Side-chain swaps in a minibinder against plasmid maintenance system killer protein

The starting design is a 63-residue minibinder that lays two helices against plasmid maintenance system killer protein, covering a helical stretch of this target and the neighbouring loops. Every structure and outcome here is computed, and no binding has been measured.

Target sequence: MIQSFLDQATADLFAGKRTKANRHAVALWSVARRKLSALDAAVILGDLRSPPGNQLEPLKGDRKGQHSIRVNDQYRLCFVWTAEGPARVEFTDYHR

Starting design: SREELERILKELENEFERKHETVRSLAKKSSKEEARRIRKRYHPVYLALEMAIDFVERELKKQ

Structure prediction before any mutation:
Amino acid sequence: MIQSFLDQATADLFAGKRTKANRHAVALWSVARRKLSALDAAVILGDLRSPPGNQLEPLKGDRKGQHSIRVNDQYRLCFVWTAEGPARVEFTDYHR
Amino acid sequence: SREELERILKELENEFERKHETVRSLAKKSSKEEARRIRKRYHPVYLALEMAIDFVERELKKQ
């Protein structure tokens, strides 16, 4: 279960609340919310390897210690996996 | 056909949302241990729905 969000825009997206801060997600609303729901439902980190389109990966550099799953070619959900579930969840533009 | 695939996709997405909300509601009424068991029990259903959605989306791109 999601323990925390890094920002309010992501928290509002999960709650289904459209705001100015999360308007960039409008075209991706259903996909992003479905991926957030999958993140919320995960019991262990490995649950997120399926489906393979998630492209679960550990992050590097400034985000070392985080993981991500893909929303589309431009956006990912980034998070820290804790013993209690994903924390500091962030919907963000991430380029590799 | 494209119209049939679009209809199937919509139904799968609706079912995914309904199932997640049902399970989340049950888990919120439960202890941490029970909530974990509930999520683990229903994880294969989430996976099956996500895999089906992924398949239909790929088929639509071929249209």

On the binder's first helix, Phe16 rests against target Arg34 and Ser37, while His20 and Arg24 make polar contacts with target Asp40. The second helix runs past target Ala41, Val43, Asp47 and Pro51, and brings Glu50, Ile53 and Glu57 up to target Arg34. Each design is made from the best design so far and compared with it. Residues not marked as the target's belong to the binder.

When Arg39Glu + Glu57Arg is introduced into the starting design, predicted binding declines. The model cannot place this binder reliably. Arg39 normally touches target Ala41 and Glu57 forms a salt bridge with target Arg34, so repulsion from Arg57 is plausible, though either charge reversal could be responsible.

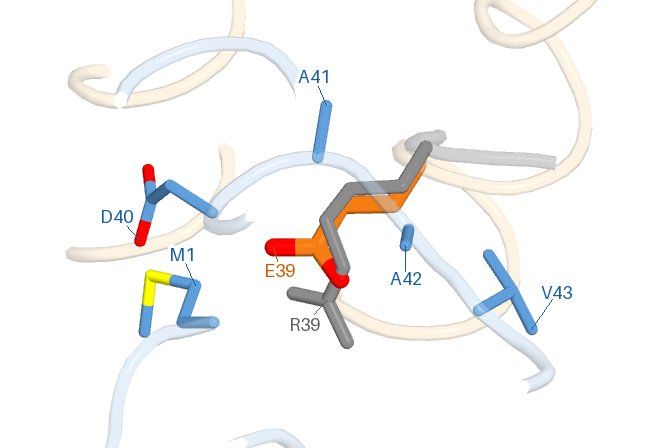
Arg39Glu near target Met1, Ala41 and Val43, with the old side chain gray, the new one orange and target residues blue. Only one of the repeated predictions is pictured each time, with dashes for its possible hydrogen bonds; the discussion ignores those that don't recur across predictions.

For His43Leu, the model expects binding to hold. Leucine lies against target Asp47 as histidine does, but offers nothing to its charge. Contacts shift elsewhere, and the swap is not kept.

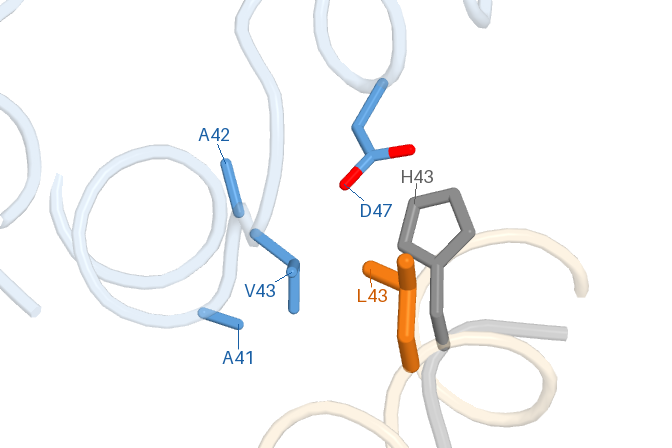
His43Leu beside target Val43 and Asp47.

With Glu13Val, the modelled complex stays about as strong as before. Glutamate only grazes target Ser30 and valine only grazes target Arg34, so little seems to be at stake in this pose. The starting design stays.

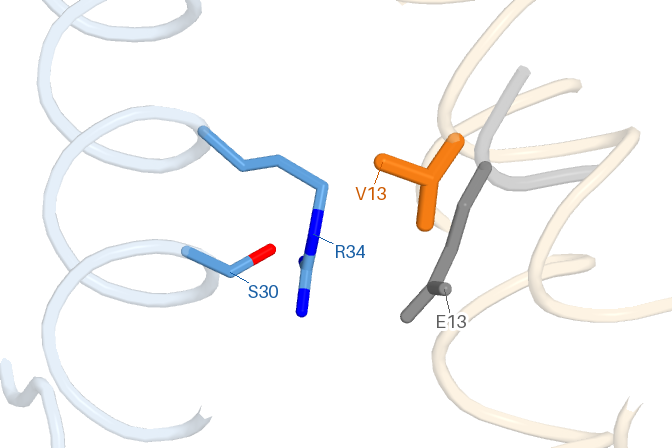
Glu13Val with target Ser30 and Arg34.

When Tyr46Arg + Asp54Glu is introduced, predicted binding improves greatly. Arg46 keeps the tyrosine's contact with target Ala41. Asp54 has no steady partner, whereas Glu54, one carbon longer, forms a salt bridge with target Lys35 and meets target Pro51. Elsewhere, Glu13 engages target Ser30 and Arg34, while Glu50 loses its bridge to the latter. The added reach may help, but neither swap is tested alone. Both are carried forward.

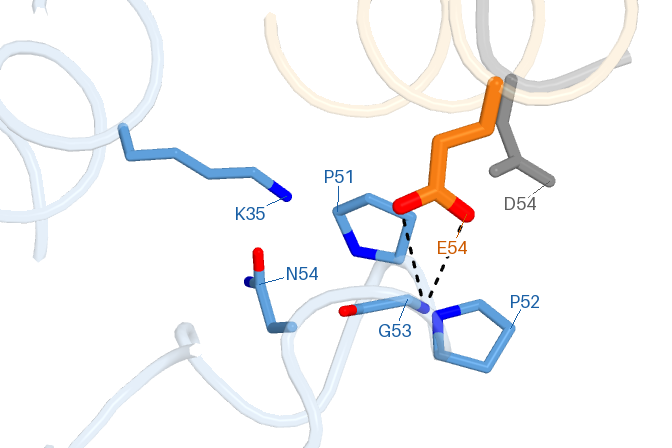
Asp54Glu near target Lys35, Pro51 and Gly53.

For Ile53Trp, the model expects binding to fall sharply. Tryptophan retains the isoleucine's contact with target Arg34 and extends to target Ser30, but Glu13 loses its polar bonds to both. The large ring probably crowds this corner.

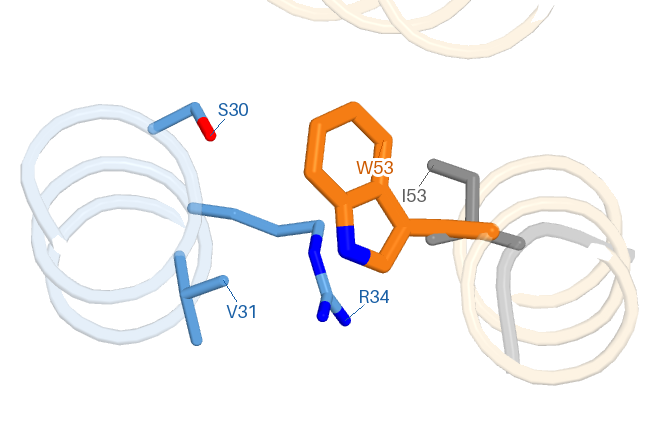
Ile53Trp beside target Ser30, Val31 and Arg34.

Owing to Ile53Asn + Glu54Asp, the modelled complex weakens. Asn53 adds a hydrogen bond to target Arg34, and the shortened acid at 54 leaves target Lys35 and Pro51 for that same arginine, which loses its bridge to Glu13. The new polar contacts apparently do not repay what is given up.

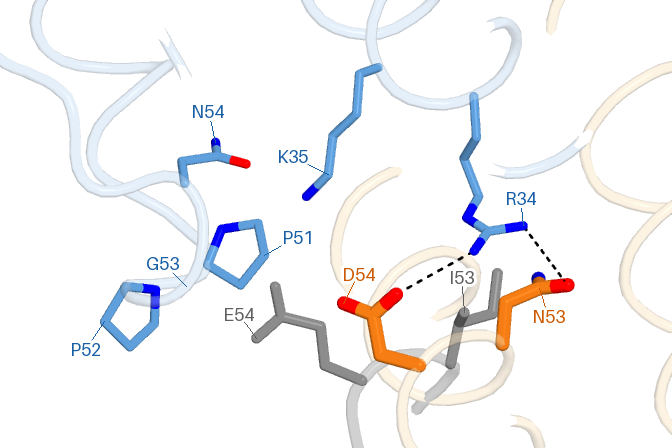
Ile53Asn + Glu54Asp with target Arg34, Lys35 and Pro51.

When His20Arg + Glu57Gln is introduced into the best design so far, predicted binding declines steeply. No dependable pose emerges. The swaps remove a histidine hydrogen-bonded to target Asp40 and a charge paired with target Arg34, and this design cannot separate their effects.

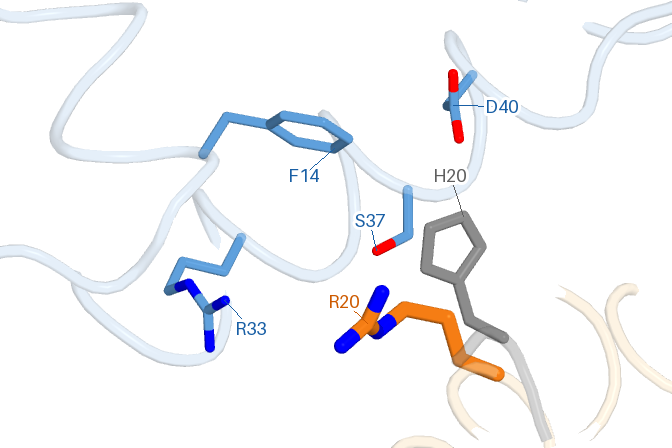
His20Arg near target Phe14, Ser37 and Asp40.

For Phe16Ser + Glu50Gln, the model expects binding to fall. Gln50 stays on target Pro51 and gains a hydrogen bond to target Arg34, but the small Ser16 loses the ring's hold on target Arg34 and Ser37. That lost packing is a plausible cause, though neither swap is isolated.

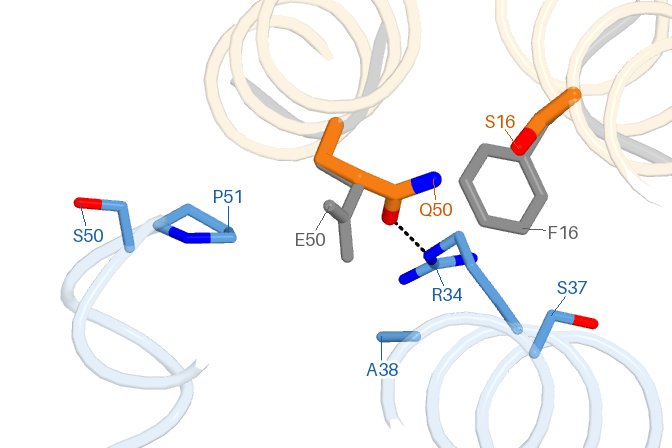
Phe16Ser + Glu50Gln with target Arg34, Ser37 and Pro51.

Owing to Glu54Lys, the predicted complex weakens. The salt bridge to target Lys35 and the contact with target Pro51 disappear, leaving a lysine that merely brushes target Gly53. Met51 also slips off the proline. A positive charge seems ill suited so near the target's lysine.

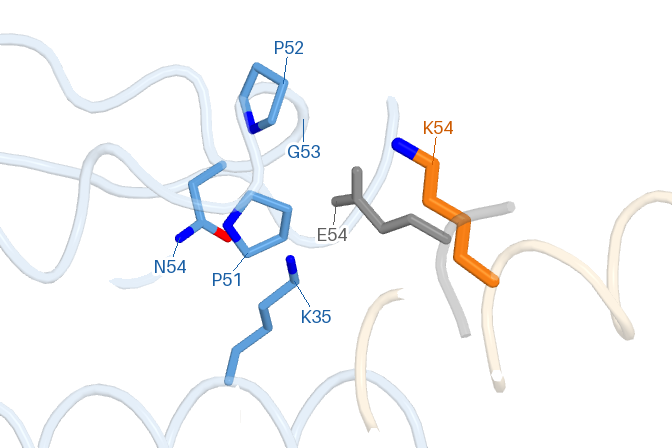
Glu54Lys near target Lys35, Pro51 and Gly53.

When Leu47Gln + Glu50Tyr is introduced, computed binding drops steeply. Beforehand, Leu47 covers target Ser50 and Pro51, and Glu50 also leans on that proline. Afterwards, the binder's placement is too uncertain for contacts to be read. A polar side chain at 47 or a bulky ring at 50 may fit this loop poorly.

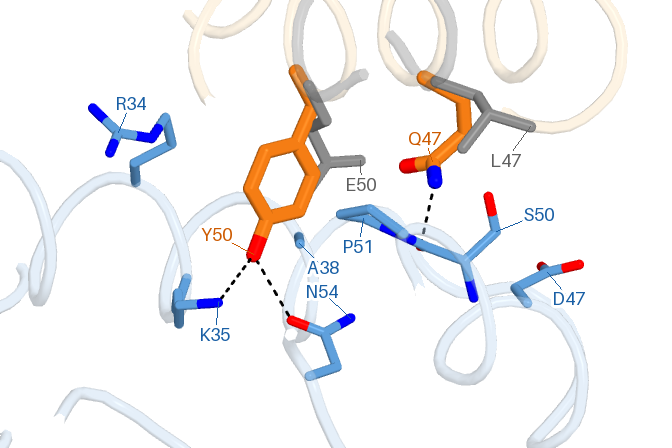
Leu47Gln + Glu50Tyr with target Arg34, Ser50 and Pro51.

For Glu13Leu, the model expects binding to fall. Leucine only skims target Ser30 and Arg34, and cannot replace the hydrogen bond to the first or the salt bridge to the second. Glu13 makes neither in the starting design, which may explain why valine is tolerated there: the cost of a swap can depend on its background.

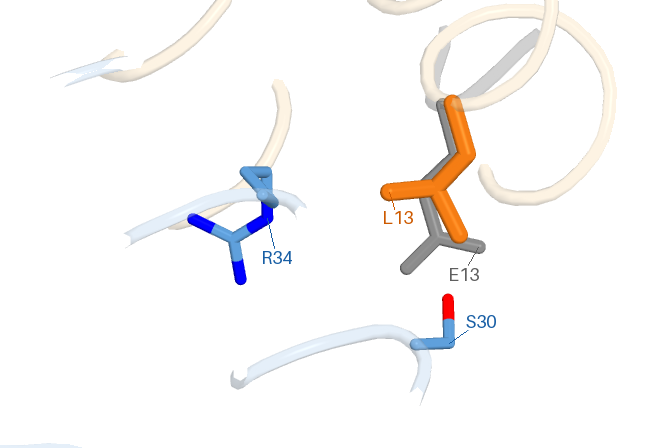
Glu13Leu beside target Ser30 and Arg34.

With Arg36Asp + Glu57Asp, the modelled complex is about as stable as before. Asp36 touches target Val43 just as the arginine does, while the shorter Asp57 gives up the salt bridge to target Arg34. That bridge therefore looks dispensable, at least in this pairing. Neither swap is kept.

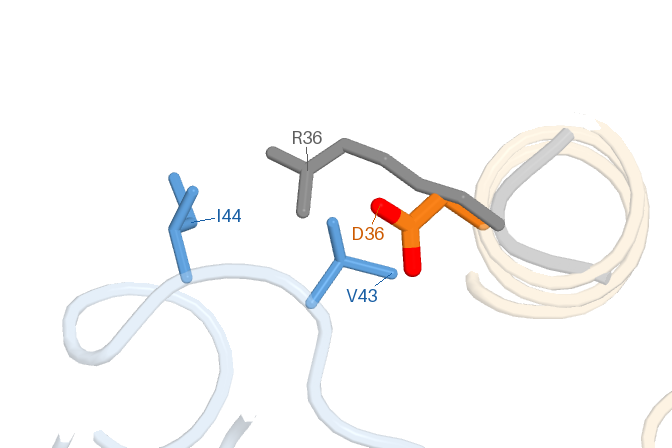
Arg36Asp near target Val43 and Ile44.

When His43Arg is introduced, predicted binding improves. Histidine simply rests on target Asp47, whereas arginine forms a salt bridge with it and also reaches target Val43. Since leucine here brings no gain in the starting design, the positive charge and longer reach probably supply the benefit. The gain comes even though Glu54 loses its bridge to target Lys35 and Leu47 leaves target Pro51. Arg43 is carried forward.

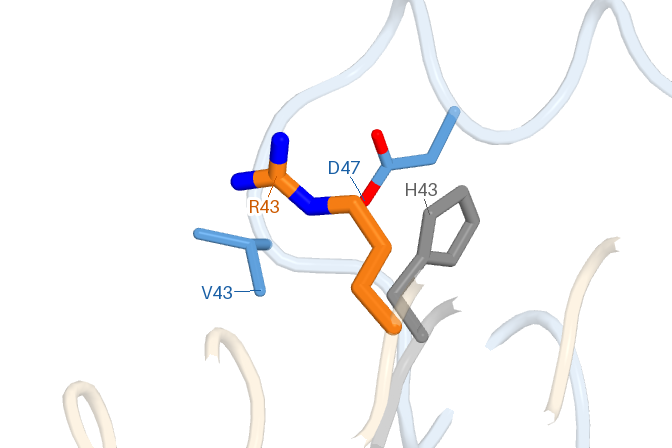
His43Arg beside target Val43 and Asp47.

For Leu47Val + Ile53Met, the model expects binding to fall. Position 47 has only a glancing contact with the target before and after. Met53 still lies on target Arg34, but Glu13 loses its salt bridge to that arginine, and Met51 and Glu54 lose contacts with target Pro52 and Gly53. New hydrogen bonds from Arg39 and Arg43 to the target's backbone apparently do not compensate.

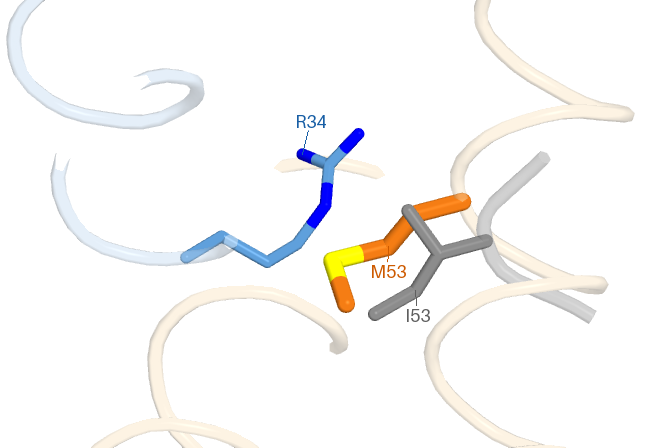
Ile53Met beside target Arg34.

With Arg39Phe, the predicted complex keeps roughly its strength. The ring meets target Met1 and Ala41, as the arginine does, which suggests that this position supplies surface and has little need of a positive charge. Arg39 stays.

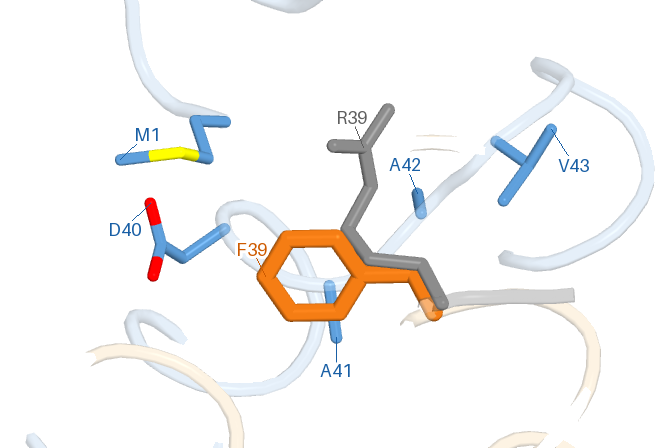
Arg39Phe near target Met1, Ala41 and Val43.

When His20Tyr is introduced into the best design so far, computed binding improves. Tyrosine preserves the histidine's contacts with target Ser37 and Asp40, including the hydrogen bond to the aspartate, and extends to target Ala41. Nearby, Arg24 gains a contact with target Met1. The larger ring seems to fill this site better while still serving as a hydrogen-bond donor. The swap is kept.

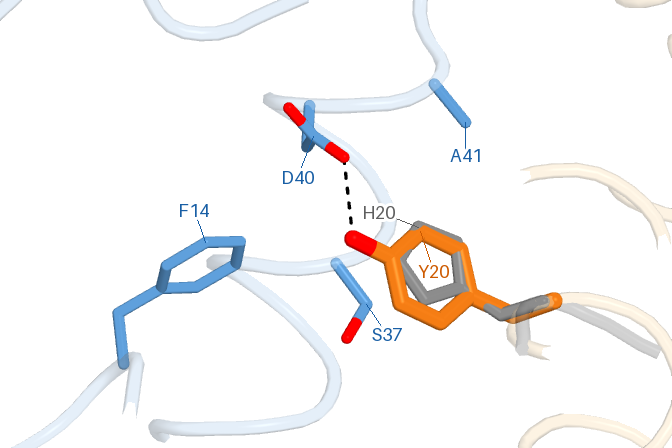
His20Tyr with target Phe14, Ser37, Asp40 and Ala41.

For Phe16Gln + Tyr20Met, the model expects binding to fall sharply. Gln16 finds no lasting partner in place of target Arg34 and Ser37. Met20 loses the hydrogen bond to target Asp40 and hardly reaches target Ser37 and Ala41, while Arg24 comes away from target Met1 and Phe14. Removing both rings probably strips the first helix of much of its grip.

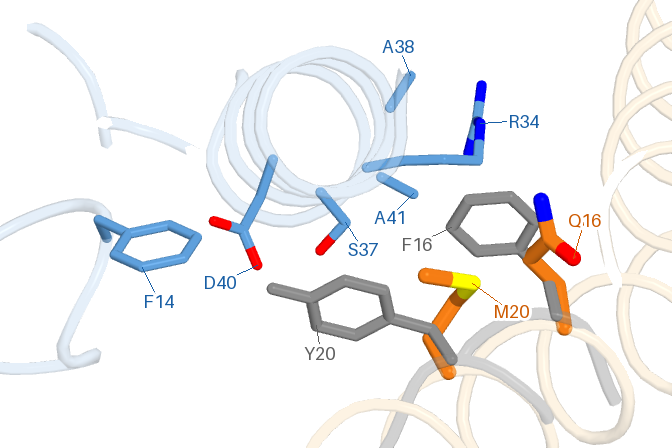
Phe16Gln + Tyr20Met with target Arg34, Ser37, Asp40 and Ala41.

Owing to Ile53Met, now on its own, the modelled complex weakens. Both side chains lie against target Arg34, and the only loss is a distant hydrogen bond from Arg36 to the backbone of target Val43, so the contacts do not explain the result well. Taken with the tryptophan and asparagine designs, it suggests a preference for isoleucine's compact, branched, nonpolar shape.

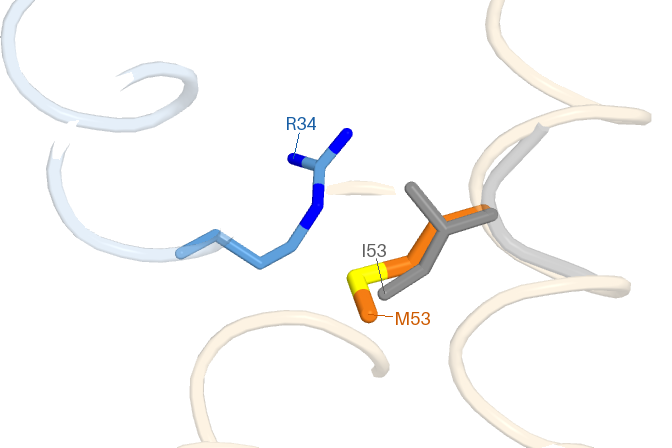
Ile53Met next to target Arg34.

When Phe16Gln + Glu50Val is introduced, predicted binding declines greatly. The model gives no trustworthy arrangement of the two proteins. The swaps replace the ring that rests on target Arg34 and Ser37 and the glutamate that rests on target Pro51. Every design lacking Phe16 fares worse, although each also carries a second swap.

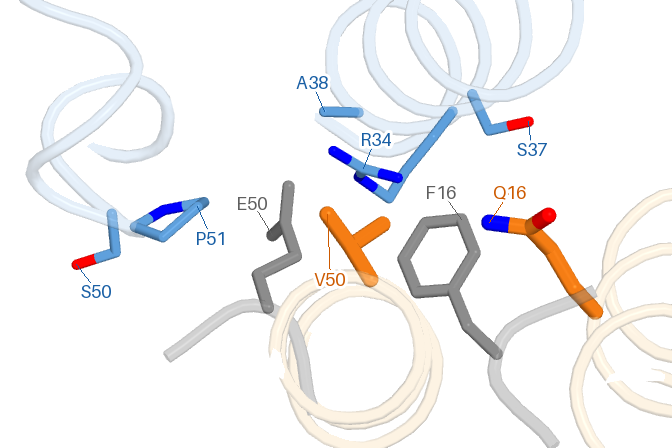
Phe16Gln + Glu50Val with target Arg34, Ser37 and Pro51.

The best design overall carries His20Tyr + His43Arg + Tyr46Arg + Asp54Glu. It is predicted to bind far better than the starting design, and its interface is modelled with confidence.

Final design: SREELERILKELENEFERKYETVRSLAKKSSKEEARRIRKRYRPVRLALEMAIEFVERELKKQ

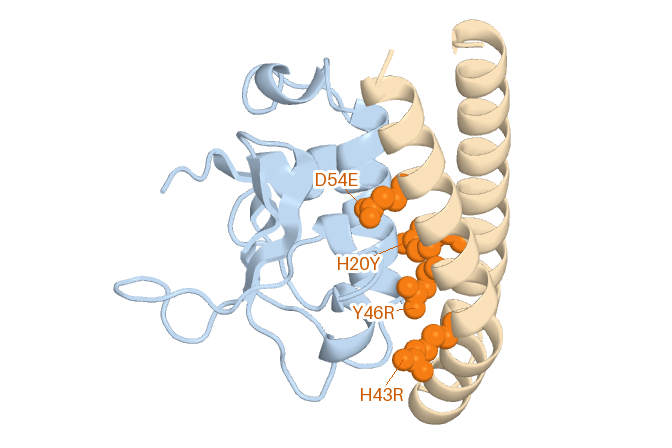
The whole final complex, with the target pale blue, the binder pale orange and the side chains that differ from the start as orange spheres.

On the binder's first helix, the predictions favor aromatic rings against the target's helix: phenylalanine at 16 over target Arg34 and Ser37, and tyrosine at 20, which covers target Ala41 and hydrogen-bonds to target Asp40. They also favor matching the target's charges. Arg24 pairs with target Asp40, and in the final design both Arg43 and Arg46 pair with target Asp47. At the other end of the site, Glu13 and Glu57 face target Arg34, isoleucine at 53 lies against it, and glutamate at 54 reaches target Pro51 and the backbone of target Gly53, with Glu50 and Met51 on the same loop.

Positions 36 and 39 appear tolerant, as does a shorter acid at 57. The predictions disfavor a bulky or flexible replacement at 53, a positive charge at 54, and leucine at 13 once the glutamate there is engaged. On the less certain evidence of paired swaps, they also advise against a polar residue at 53, losing the acid at 50 or 57, and giving up the ring at 16 or 20.